The starting design was a nanobody set against a STAS/SEC14 domain-containing protein from Anaerolineae, using one framework face together with its CDR loops.

Target sequence: MSTVVTILKNDAATLMYHPDTKIVHHVFHKGAHGKQFHEVLDAGLEVLQEFQATKWLSDDRLAGTLLQEDRDWIFNDWFPRVVAEGWKYWAWVLPRQVDSIKNAQETAHMWRPYGLKVMYFSYPEPALLWLAKQD

Starting nanobody: EVQLVESGGGLVQAGGSLRLSCAASGFSLSNAGVYWYRQAPGKEREWVAAIRGSGTINYADSVKGRFTISRDNSKNTVYLQMNSLKPEDTAVYYCNVLIRLAGGEAEYYWGQGTQVTVSS

Structure prediction before any mutation:
Amino acid sequence: MSTVVTILKNDAATLMYHPDTKIVHHVFHKGAHGKQFHEVLDAGLEVLQEFQATKWLSDDRLAGTLLQEDRDWIFNDWFPRVVAEGWKYWAWVLPRQVDSIKNAQETAHMWRPYGLKVMYFSYPEPALLWLAKQD
Amino acid sequence: EVQLVESGGGLVQAGGSLRLSCAASGFSLSNAGVYWYRQAPGKEREWVAAIRGSGTINYADSVKGRFTISRDNSKNTVYLQMNSLKPEDTAVYYCNVLIRLAGGEAEYYWGQGTQVTVSS
């Protein structure tokens, strides 16, 4: 049986690592901002770096709207750092909000230049399967 | 022989303290991630605290300020110091270890658990 290690859990999010498939996996349980948001994503970067992982599953089904300062931080600071450590494959389980696909397409200009292979999903199970097949 | 053993559990009055140990033999904990979980009867397993391979430490909100994790490489052991214990801390406590191998591969181990019982 494959295992999943819980790296960190706070009120807003759970961060997990799948050692058998080398997938960094976060789940937002509600909207997060500031310290909690940064803590989860930076912990995931650390795990990705430690195990030379290239695959990240974002489960944002219950995520809220980002504050502008958090949006600026993630696209201008966090993304470049994670890509520099070898991030290649992004499975994005989209928020369960109206127009989530349209919103993802509209923000693509902010992350597309980083060269990630990205796939959108409605549920985490197919996202895990897709990531397991990469590399 | 590879082995991971929790110890230090027991019965304690509310407000008391216990120190749990997660000790390894057959492999080194010096750069390992060590993750503490607990499970009370009839409940799902709950993440409690972690010290990552980098040395970064995090705690669940329910234990922050009361529990402290530390590492003693000379004894190949990670400790969980539990202060100001409450009846709701009653559970079997487990450690899980995640080790980085060459090429970024990982190895993981679970202990058998140690019972902590906090009486009011």

Residues are numbered sequentially along each chain, not by an antibody scheme. All structures and effects on binding described here were predicted by computer, and none was measured at the bench.

The binder's framework residues Tyr37 and Trp47 hydrogen-bonded to the backbone of target Thr6, and Trp47 lay along that strand as far as Lys9. Tyr35 in CDR1 covered target Val5 and Ile7. From CDR2, Arg52, Ser54 and Thr56 converged on the target's helical Glu46, while Asn58 reached its Leu8 and Glu39. In CDR3, Leu98, Arg100, Ala106 and Tyr108 spread over a largely nonpolar target patch around Val5, Pro19 and Phe51. Each trial edited the running best, initially this design, and was compared with it.

The first trial combined L98V and A106L in CDR3, and the modelled interface deteriorated sharply. Binder Leu98 had bridged target Val5, Pro19 and Phe51, with Ala106 also resting against Phe51. The variant could not be placed reliably on the target. Valine may have been too short to span the patch, or leucine too bulky at 106, but the two effects could not be separated.

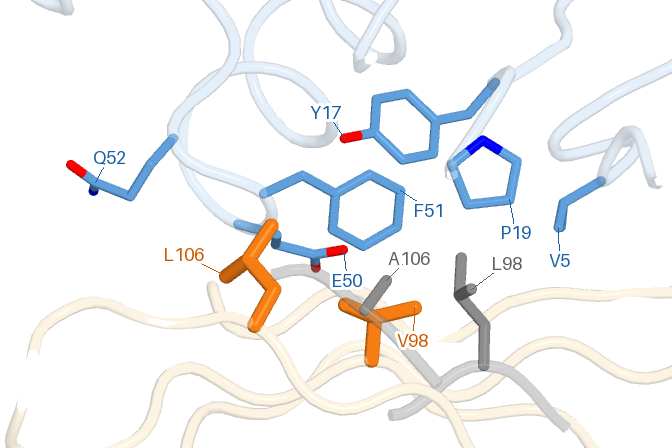
Binder edits L98V and A106L near target Val5, Pro19 and Phe51, with old side chains in gray, new ones in orange and target residues in blue. The close-ups each come from a single predicted structure, whose polar contacts are dashed; the text follows the consensus of the predictions, so the two can differ.

In the second trial, Y108E left the modelled interface essentially unchanged. The binder's tyrosine had contacted target Thr3 and Pro19 and hydrogen-bonded to Asp20, whereas glutamate only grazed Ser2 and Val5. Elsewhere, binder Asp61 gained a hydrogen bond to the backbone of target Asp11. Despite its contacts, the tyrosine apparently contributed little overall. The starting design was retained.

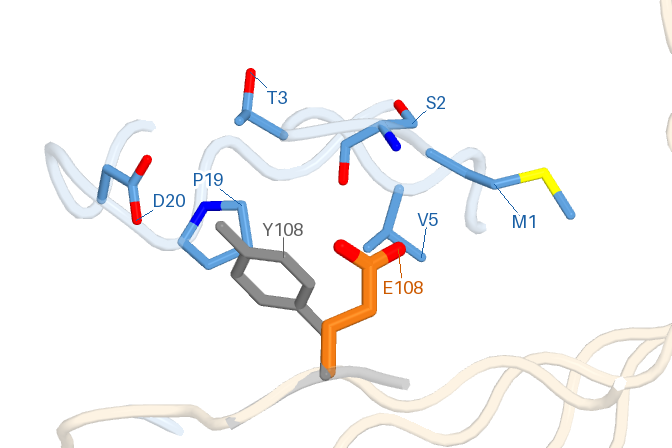
Binder edit Y108E beside target Ser2, Thr3, Val5, Pro19 and Asp20.

With T56K and R100A in the third trial, the modelled interface improved. In CDR2, the threonine's hydrogen bond to target Glu46 gave way to a lysine that lay against the glutamate and formed a salt bridge. In CDR3, alanine kept the arginine's contacts with target Glu50 and Phe51. Better charge pairing and the removal of an unnecessarily long, flexible side chain were both plausible causes. The two edits entered the running best together.

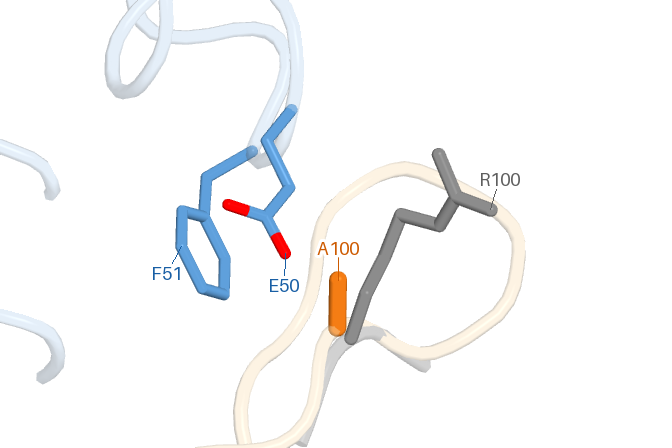
Binder edit R100A next to target Glu50 and Phe51.

The fourth trial paired L98R with E105D and brought a large deterioration in the modelled interface. No dependable pose emerged. Binder Glu105 had scarcely reached target Phe51, whereas Leu98 sat among Val5, Pro19 and Phe51. Forcing a charged arginine into those nonpolar surroundings was the likelier cause, although it was not tested alone.

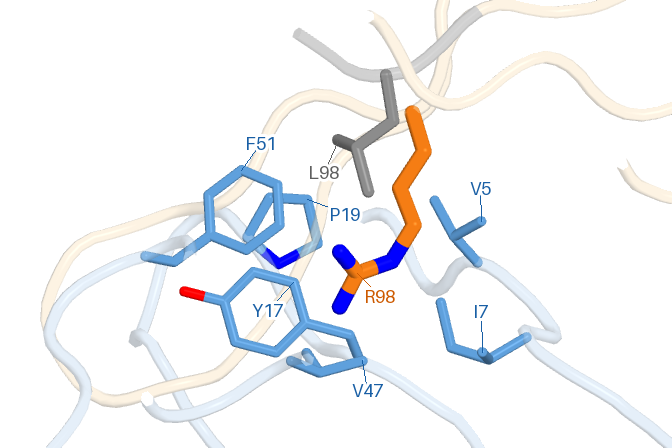
Binder edit L98R laid onto the earlier design's pose, among target Val5, Ile7, Tyr17, Pro19, Val47 and Phe51.

G103R, in the fifth trial, made no appreciable difference to the modelled interface. Like the glycine before it, the binder's arginine only brushed target Lys22 and Gln52. This part of CDR3 seemed to have room for a long side chain but no partner for it, and the edit was not kept.

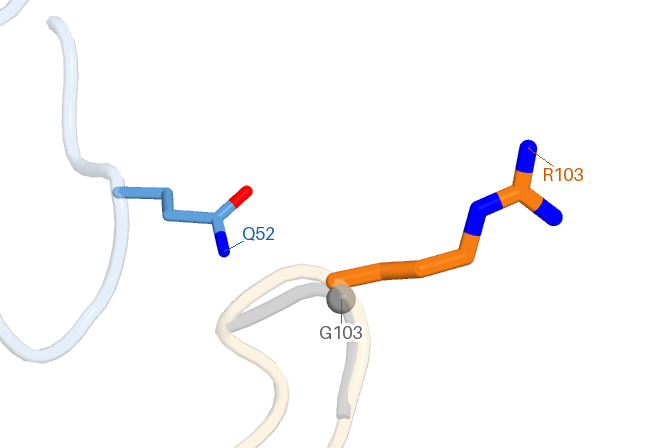
Binder edit G103R near target Gln52.

The sixth trial introduced A100G, and the modelled interface deteriorated. Binder Ala100 had rested against target Glu50 and Phe51, while glycine kept only a faint contact with Phe51. Since both arginine and alanine had reached these residues, the first side-chain carbon appeared to matter. Glycine may also have loosened the loop.

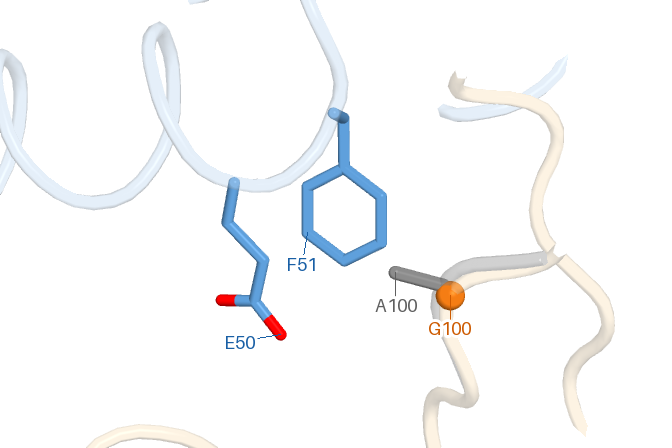
Binder edit A100G facing target Glu50 and Phe51.

A50V and S54Y, made together in CDR2 for the seventh trial, caused the modelled interface to deteriorate markedly. Binder position 50 stayed in marginal contact with target Ile7, but Tyr54 gave up the serine's hydrogen bond to target Glu46 and leaned on Glu50 instead. Binder Lys56 no longer lay against Glu46, and binder Asn58 lost target Leu8 and Glu39. New bonds from binder Arg52 to target Glu50 and from Asn58 to the target's Ile7 backbone did not compensate. Added bulk at either position may have displaced the loop.

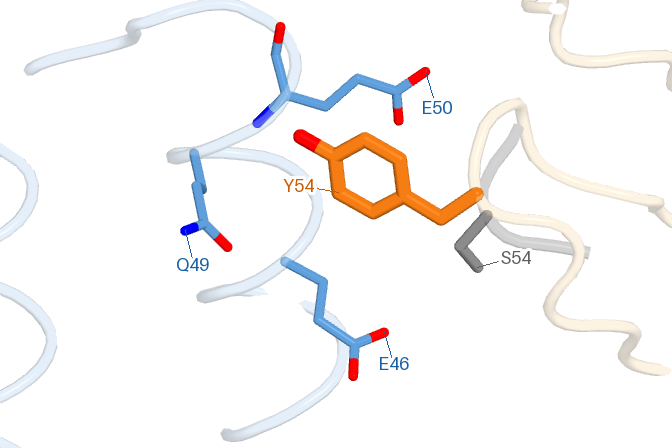
Binder edit S54Y alongside target Glu46, Gln49 and Glu50.

The eighth trial made Y35R and R52T, after which the modelled interface deteriorated severely. Binder Tyr35 had covered target Val5, Thr6 and Ile7, and Arg52 had touched Ile7 while forming a salt bridge with Glu46. The variant's position on the target became uncertain. Either placing a charge on the nonpolar strand or removing the glutamate's partner could have been responsible.

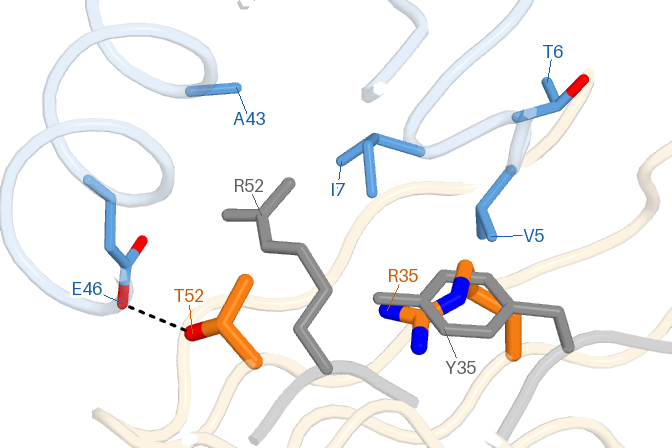
Binder edits Y35R and R52T with target Val5, Thr6, Ile7, Ala43 and Glu46.

In the ninth trial, E105R and Y108V improved the modelled interface. Binder position 105 remained on the fringe of target Phe51. At 108, tyrosine had by then been touching target Thr3 and Val5, and valine settled against Val5 and Pro19, although binder Leu98 lost its own contact with Pro19. A compact hydrophobic side chain plausibly suited this patch, but the charge reversal at 105 could also have helped near a helix bearing several glutamates. Both edits were carried forward.

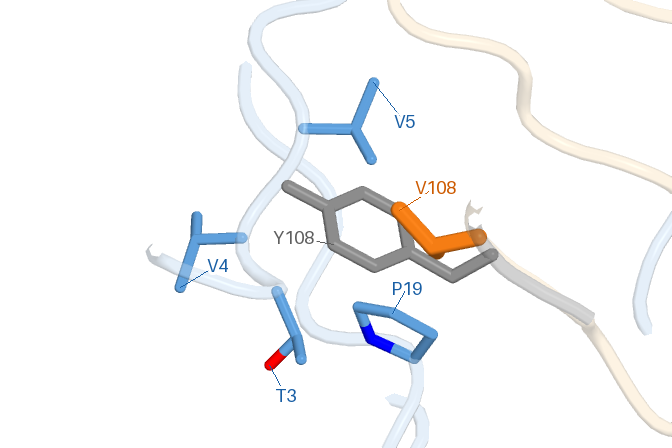
Binder edit Y108V beside target Thr3, Val4, Val5 and Pro19.

When the tenth trial applied V108E, the modelled interface deteriorated. The valine's contacts with target Val5 and Pro19 dwindled to slight ones between the binder's glutamate and target Thr3 and Val5. Glutamate had been about as good as tyrosine here in an earlier background, yet it fell short of valine, suggesting that valine itself fitted the patch usefully.

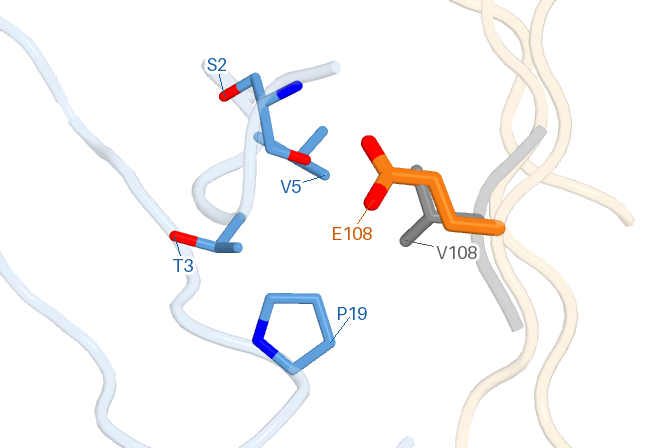
Binder edit V108E near target Ser2, Thr3, Val5 and Pro19.

The eleventh trial joined Y35H to G104H, and the modelled interface deteriorated greatly. Binder His35 kept contact with target Val5 and Ile7 and hydrogen-bonded to the Thr6 backbone. Binder His104, replacing a glycine that had hardly met the target, bonded to the backbone of Glu50 and touched Phe51 and Gln52. Binder Asp61 also gained contacts, while Ala100 lost target Glu50. These changes did not readily explain so large a decline, and they showed that extra contacts need not mean better predicted binding.

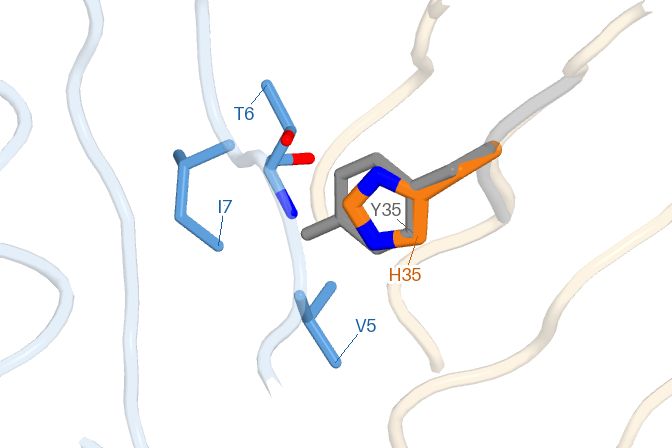
Binder edit Y35H over target Val5, Thr6 and Ile7.

Y35F and S54D followed in the twelfth trial, with a steep deterioration of the modelled interface. The variant had no trustworthy pose. Phenylalanine removed only the hydroxyl from the binder ring covering target Val5 to Ile7, whereas aspartate put a negative charge where binder Ser54 had hydrogen-bonded to target Glu46. Repulsion was a natural explanation, but a role for the hydroxyl could not be excluded.

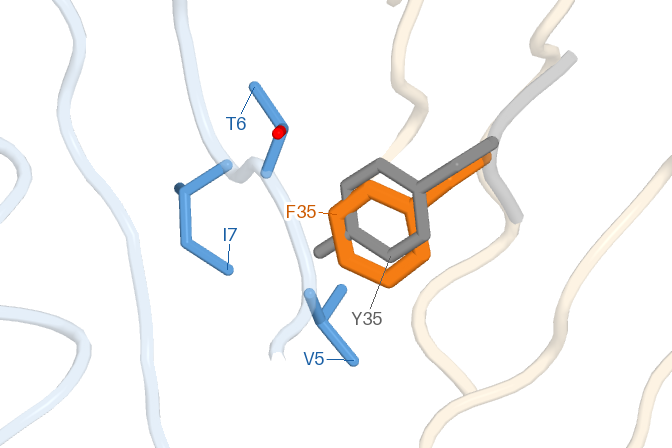
Binder edit Y35F against target Val5, Thr6 and Ile7.

The thirteenth trial made the single edit N58F, and the modelled interface improved. The binder's asparagine had touched target Leu8 and hydrogen-bonded to Glu39. Phenylalanine gave up that bond and lay against both residues, presumably burying more nonpolar surface between strand and helix. Nearby, binder Trp47 took up contact with target Ile7 as Arg52 left it and added a salt bridge to target Glu50. Binder Asp61 also reached target Asn10. This variant became the running best.

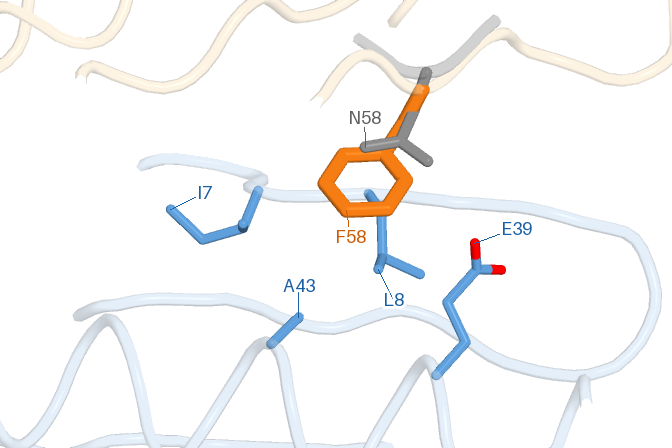
Binder edit N58F among target Ile7, Leu8, Glu39 and Ala43.

Under N96R, in the fourteenth trial, the modelled interface deteriorated. Binder Asn96, at the base of CDR3, had only skimmed target Val5. Arginine pressed against Val5 and hydrogen-bonded to the backbone of target Ser2, Thr3 and Val4. The contacts did not account for the decline, though partly burying a charge or pinning a flexible chain end might have carried a cost.

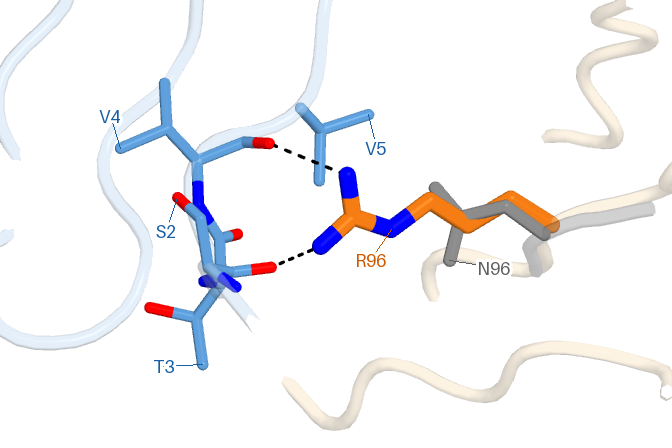
Binder edit N96R beside target Ser2, Thr3, Val4 and Val5.

The fifteenth trial combined S54H and G103L, and the modelled interface again deteriorated. Binder His54 preserved the hydrogen bond to target Glu46 and also lay against it, and binder Arg52 regained target Ile7. Binder Leu103 remained at the margin of target Lys22 and Gln52. The contacts offered no clear cause, but position 103 had tolerated arginine, which cast more suspicion on the histidine.

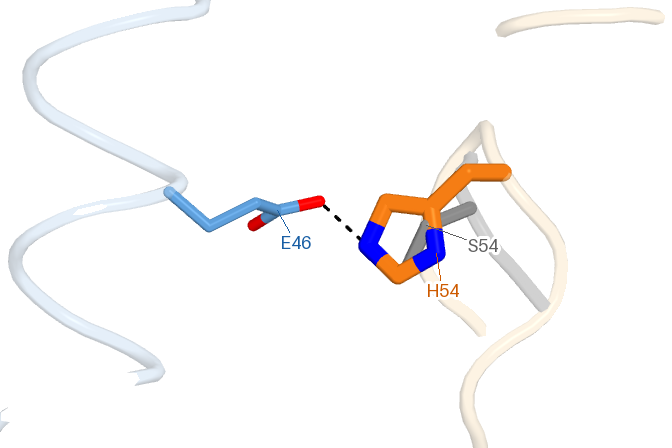
Binder edit S54H next to target Glu46.

The best design overall was that of the thirteenth trial, carrying T56K, N58F, R100A, E105R and Y108V. Its modelled interface was confidently predicted and much improved over the start.

Final nanobody: EVQLVESGGGLVQAGGSLRLSCAASGFSLSNAGVYWYRQAPGKEREWVAAIRGSGKIFYADSVKGRFTISRDNSKNTVYLQMNSLKPEDTAVYYCNVLIALAGGRAEVYWGQGTQVTVSS

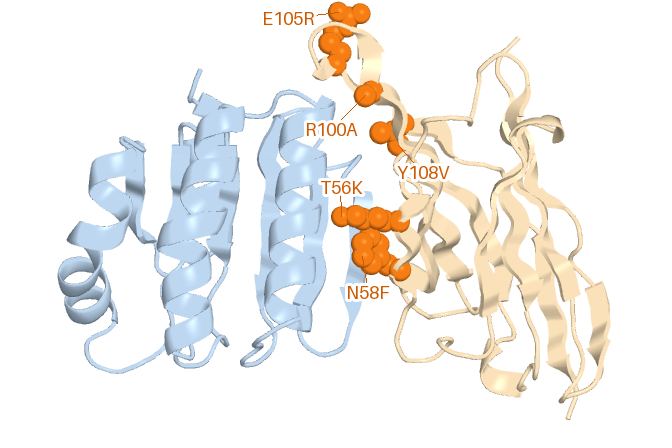
The whole final complex, with the target in pale blue, the binder in pale orange and side chains that differ from the start as orange spheres.

The predictions favored a binder that covered the target's Val5 to Lys9 strand with aromatic residues: Tyr35, Trp47 and Phe58, with Tyr37 and Trp47 bonding to the Thr6 backbone. At the target's acidic Glu46 and Glu50, they favored positive side chains, binder Arg52 and Lys56, beside a small hydrogen-bonding Ser54. The target's Val5, Pro19 and Phe51 patch was best served by modest aliphatic residues, binder Leu98, Ala100, Ala106 and Val108. Single edits argued against glycine at binder position 100, glutamate in place of Val108 and arginine at 96. Paired edits, with less certain attribution, argued against replacing the binder's Tyr35, Arg52 or Leu98, and against bulk or negative charge at 54.